# Side-chain replacements in a minibinder against Cupin

The target is Cupin, with this sequence: MKAMSTETASLQKRSFNQPDEVRAAGSNGEGRIVGLHGVNFAQVSLQPGWKWSESVKPIAKTDSCQAAHHGVVVSGRLHTVMNDGTQEELGAGDIYYIAPGHDAWVVGNEAYVAVDIVADDKWAKPA

The starting minibinder is: MSLRERMEEVRDLVYDIARELRRRGQYELGEYMERKGKRLSRAIEEGAVDNEFLADYYFAAERVKEKAPPEQIERLKRMVRELIDAL

All structures and outcomes described here are computed predictions, not measurements.

## 1. Y58I

Y58I comes out behind the starting design, which remains the parent, the best design so far. In binder helix 3, Y58 rests against target I59; with isoleucine, the binder cannot be placed reliably. The smaller, branched side chain probably covers this hydrophobic spot less well.

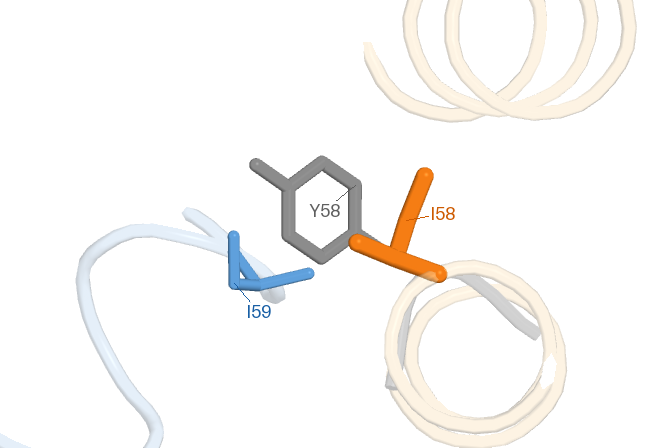
Y58I beside target I59, with the old side chain gray, the new one orange and the target blue. Only one of the repeated predictions is pictured each time, with dashes for its possible hydrogen bonds; the text follows the consensus of the predictions, so the two can differ.

## 2. E52I+F59Y+I84V

E52I+F59Y+I84V falls far behind in the prediction. In the parent, E52 hydrogen-bonds to the backbone of target Q66, F59 lies against target A24, G26 and I59, and I84 meets target I59 and K61. No dependable pose emerges. A lost hydrogen bond or a buried hydroxyl could be responsible.

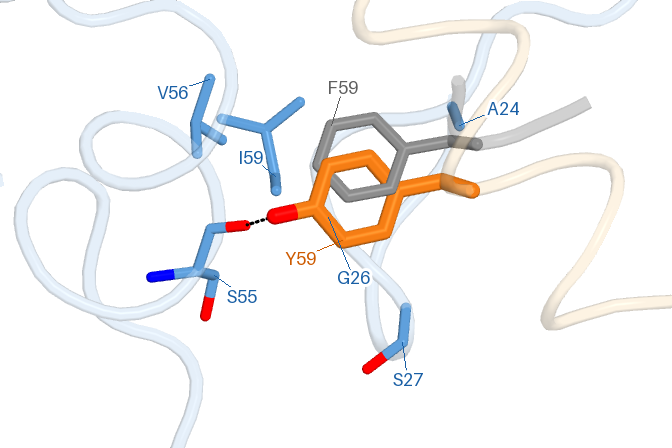
F59Y among target A24, G26, V56 and I59.

## 3. R39H

R39H finishes about level with the parent and is not kept. This helix 2 position trades a salt bridge to target E21 for packing against target E21 and A127. Removing a positive charge near target R23 may offset the loss.

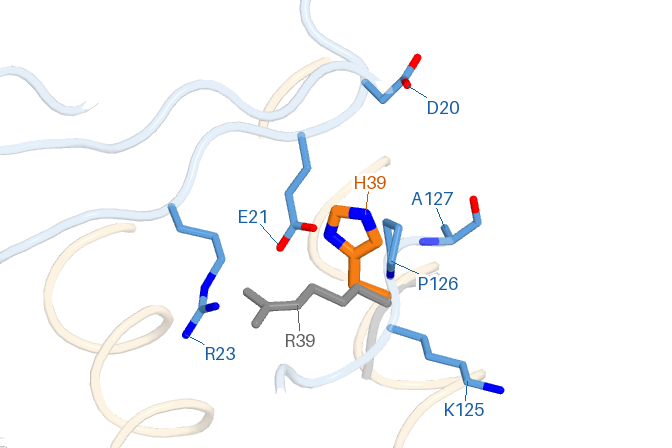
R39H near target E21, R23 and A127.

## 4. E52Q+A55D+D56N

The prediction puts E52Q+A55D+D56N far behind, with no reliable placement. These helix 3 positions originally bond to the backbone of target Q66 and A24 and touch target I59 and A60. Forcing a charged aspartate against that nonpolar pair is one plausible cause.

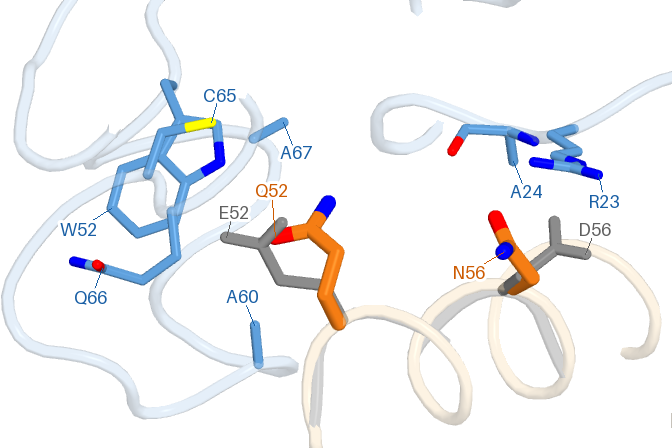
E52Q and D56N laid onto the parent's pose, near target R23, A24 and Q66.

## 5. K36R+E52D+F59W

K36R+E52D+F59W comes out far behind, and its pose is uncertain. Binder K36 and E52 normally reach the backbone of target V22 and Q66. Each replacement preserves chemical class, which suggests that reach or bulk matters at one or more of these positions.

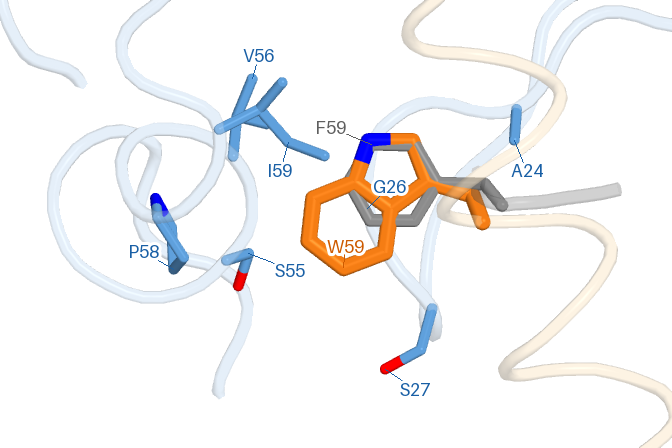
F59W among target A24, G26, V56 and I59.

## 6. R42W

R42W comes out ahead and becomes the parent. The helix 2 arginine only grazes target E21, and tryptophan finds no consistent partner here. Binder K36 gains a salt bridge to target E21, while binder R39 stops packing against target R23, so the benefit may be indirect.

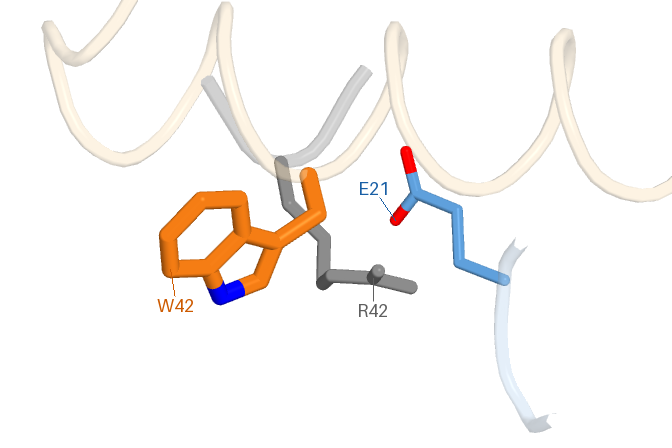
R42W shown with target E21.

## 7. R35K+N51R+I84V

R35K+N51R+I84V moves ahead in the prediction, and all three replacements carry forward. Binder K35 retains hydrogen bonds to the backbone of target P19 and D20. Position 51 shifts its backbone bond from target A60 to K61 and lies against T62. In helix 4, valine keeps target K61 but loses I59. Their separate contributions are unresolved here.

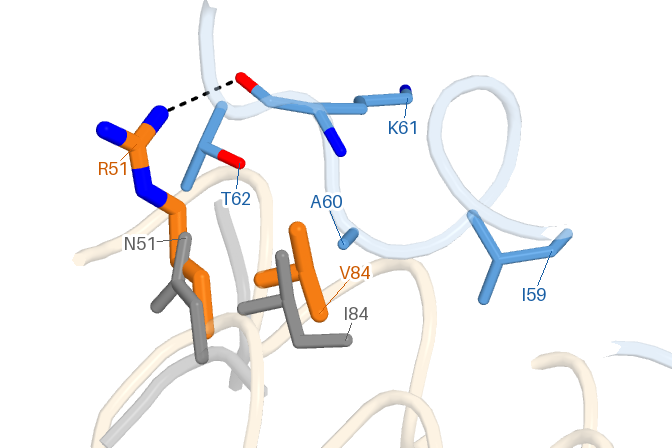
I84V and N51R beside target I59, A60, K61 and T62.

## 8. K35R

The reversion K35R comes out behind. Arginine bonds to the backbone of target P19 but not D20, and the salt bridge with target E21 passes from binder R39 to K36. Lysine apparently fits better in this background.

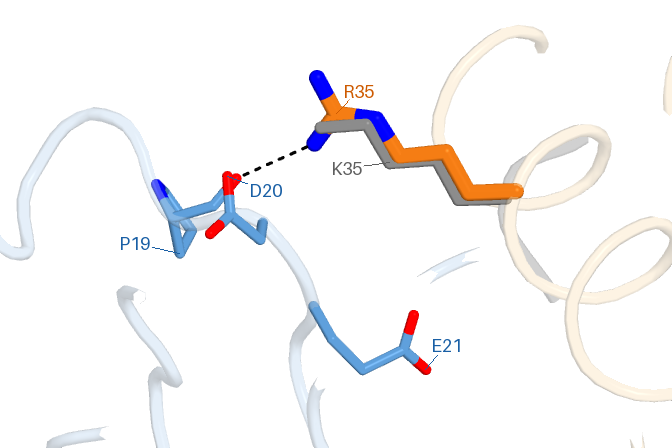
K35R near target P19, D20 and E21.

## 9. R63M

R63M trails the parent. The helix 3 arginine forms a salt bridge with target E30, whereas neutral methionine makes no lasting contact, suggesting that the charge pair helps this parent.

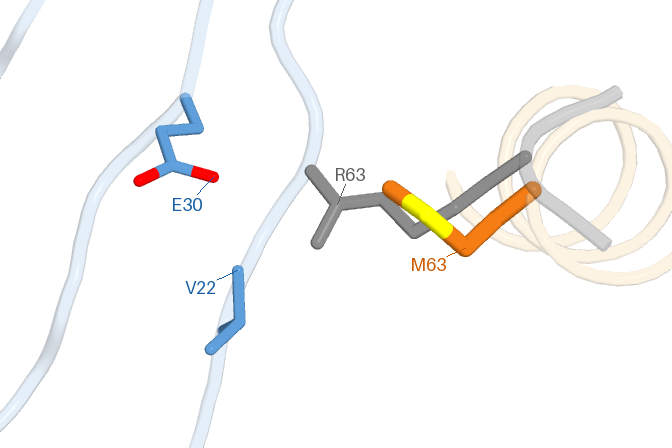
R63M with target V22 and E30.

## 10. L3I+K36L+W42R+F53M

L3I+K36L+W42R+F53M lands far behind. In this parent, K36 bonds to the backbone of target V22, W42 touches target K122, and F53 meets target W123. All three contacts disappear, as do those of binder D56 with target R23 and A24. Position 3 stays outside the interface and probably matters least.

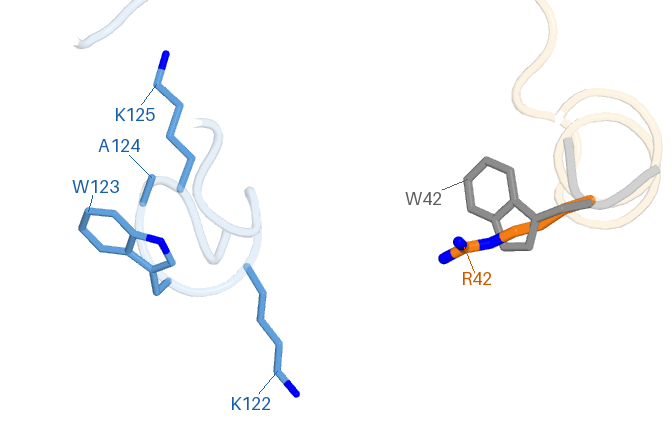
W42R near target K122, W123 and K125.

## 11. R39M+W42Y+R51W+Y58W

With R39M+W42Y+R51W+Y58W, the design falls far behind. It loses position 39's salt bridge to target E21, contact with target K122, and bonds to the backbone of target K61 and Q66. The new tryptophans touch target I59, A60 and K61, but this packing seems a poor substitute.

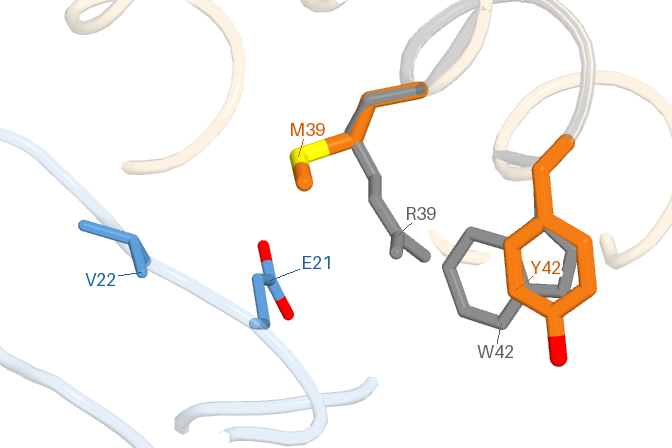
R39M and W42Y near target E21 and V22, with the old binder laid onto the new pose.

## 12. R51W+A55V+D56Y+Y58F

R51W+A55V+D56Y+Y58F ends far behind in the prediction. All four helix 3 positions still touch the target, yet the binder loses hydrogen bonds to the backbone of target V22, A24, K61 and Q66. Added bulk may displace the helices.

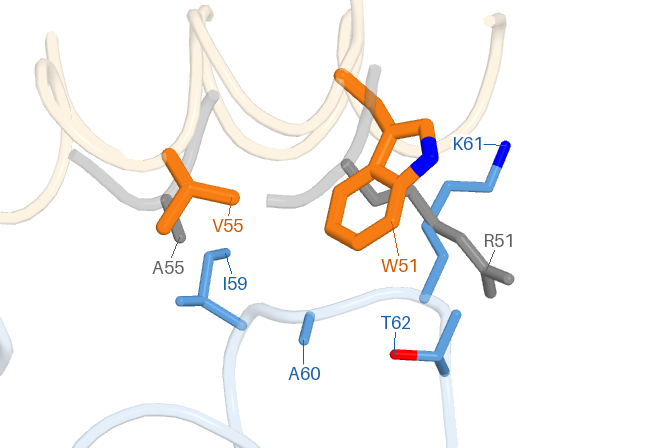
R51W and A55V against target I59, A60, K61 and T62.

## 13. W42V+D56Q+V84W

W42V+D56Q+V84W comes out far behind and yields no trustworthy pose. It shrinks the side chain touching target K122, lengthens the one at target R23 and A24, and enlarges the one beside target K61. Any of these could spoil the fit.

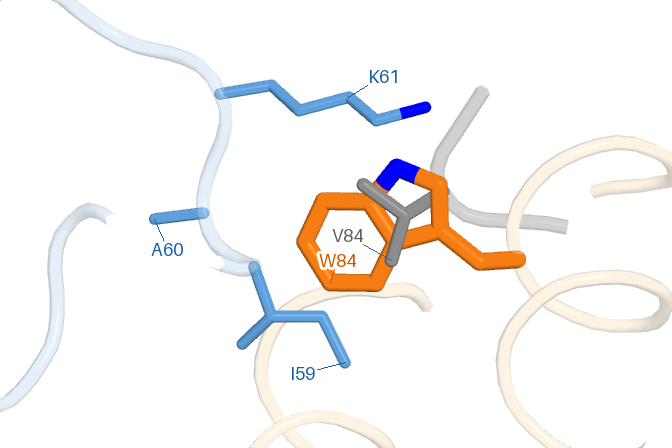
V84W beside target I59, A60 and K61.

## 14. Y32D

Y32D alone drops far behind. The helix 2 tyrosine covers target V22, while aspartate has no stable contact, and binder K35 loses its bond to target D20. Giving up hydrophobic packing with little in return is the likely cost.

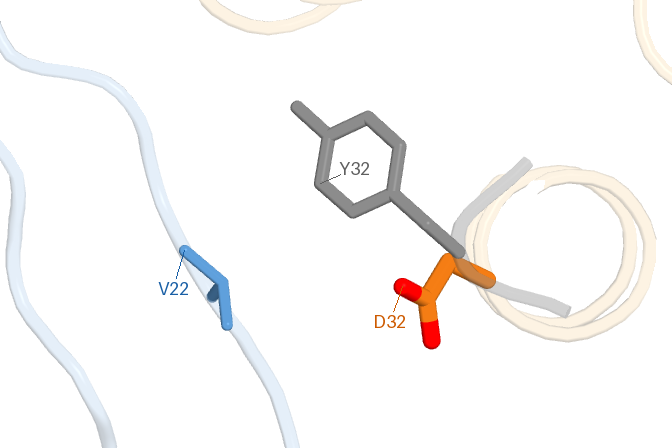
Y32D shown with target V22.

## 15. R39F+R51N+F53I

The prediction places R39F+R51N+F53I behind. Phenylalanine contacts target E21 and R23 without a salt bridge, asparagine bonds to the backbone of target A60 instead of K61, and isoleucine still touches target W123. The lost charge pair may contribute, although R39H tolerates that loss.

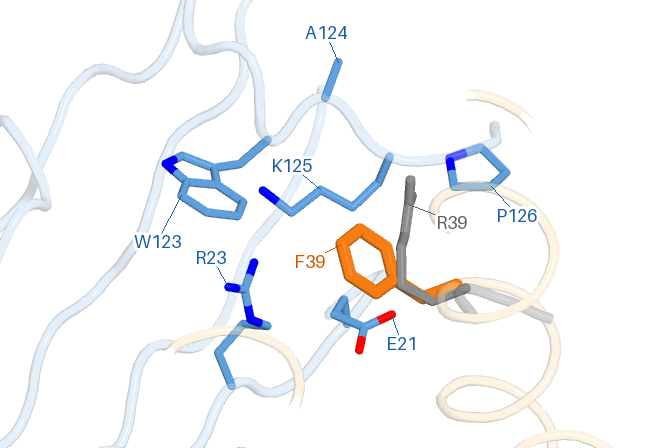
R39F among target E21, R23 and W123.

## 16. Y32V+E52D+F59L+V84T

Y32V+E52D+F59L+V84T finishes far behind, without a reliable pose. It removes the rings that meet target V22 and the patch around target A24, shortens the acid reaching target Q66, and adds a hydroxyl beside target K61. Reduced packing and reach may both contribute.

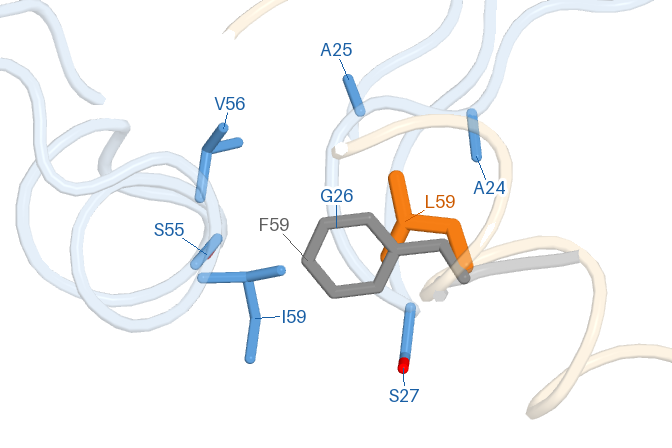
F59L laid onto the parent's pose, near target A24, G26, V56 and I59.

## 17. F53R

F53R comes out far behind. Both side chains touch target W123 from helix 3, so contacts explain little, although binder D56 now lies near the like-charged target E21. The target's indole may favor a nonpolar neighbor.

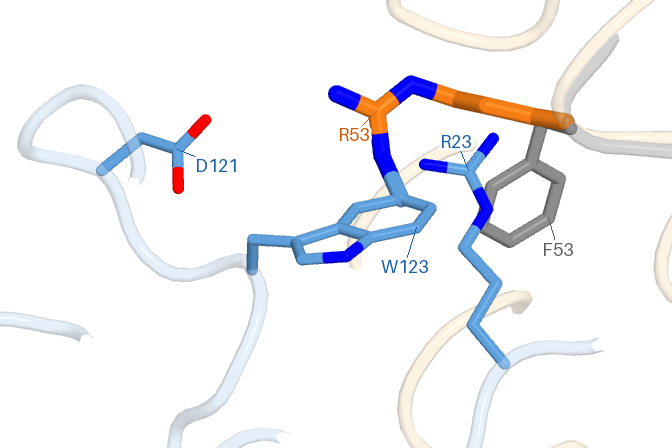
F53R near target R23, D121 and W123.

## 18. Y32D+K35Q+E52Q+R81E

Y32D+K35Q+E52Q+R81E comes out ahead and is kept. Binder D32 now touches target E21 and bonds to the backbone of V22, while binder Q35 trades its backbone bonds for packing against target E21 and W123. Binder Q52 keeps the bond to target Q66 and adds contact with C65, and R81E removes a like charge near target K61.

Binder K36 regains its salt bridge to target E21, although the bond to target A24 and the bridge to target E30 are lost. Since Y32D alone falls far behind, its effect appears to depend on its companions, and no single replacement can take the credit.

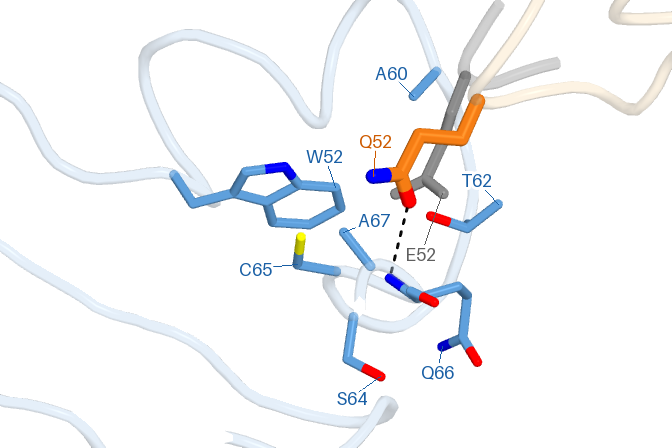
E52Q beside target T62, C65 and Q66.

## What the predictions favor

Design 18 is the best overall, far ahead of the start and with a confidently predicted interface. It carries Y32D+R35Q+R42W+N51R+E52Q+R81E+I84V.

Its sequence is: MSLRERMEEVRDLVYDIARELRRRGQYELGEDMEQKGKRLSWAIEEGAVDRQFLADYYFAAERVKEKAPPEQIERLKRMVEELVDAL

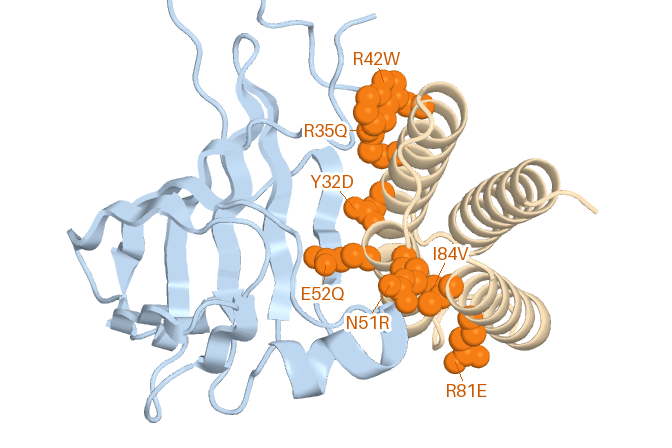
The final complex, with the target pale blue, the binder pale orange and side chains that differ from the start as orange spheres.

On binder helix 3, the predictions favor nonpolar packing around target I59: a small A55 with aromatic Y58 and F59. Beside these, long polar side chains at 51 and 52 reach the backbone of target K61 and Q66, and a compact D56 meets target R23. Single replacements support Y58, F53 and R63, while the evidence for the other positions comes from combinations.

On helix 2, they favor positive K36 and R39 around target E21, though histidine is tolerated at 39, and a broad W42 against target K122, W123 and K125. Polar D32 and Q35 are supported only as part of the final combination. Elsewhere, the binder's acidic D50 and D85 pair with target K122 and K61.

The predictions disfavor designs that crowd binder positions 55 and 56, alter F59, put arginine at 53, shed several hydrogen bonds to the target backbone, or remove an aromatic contact without compensation.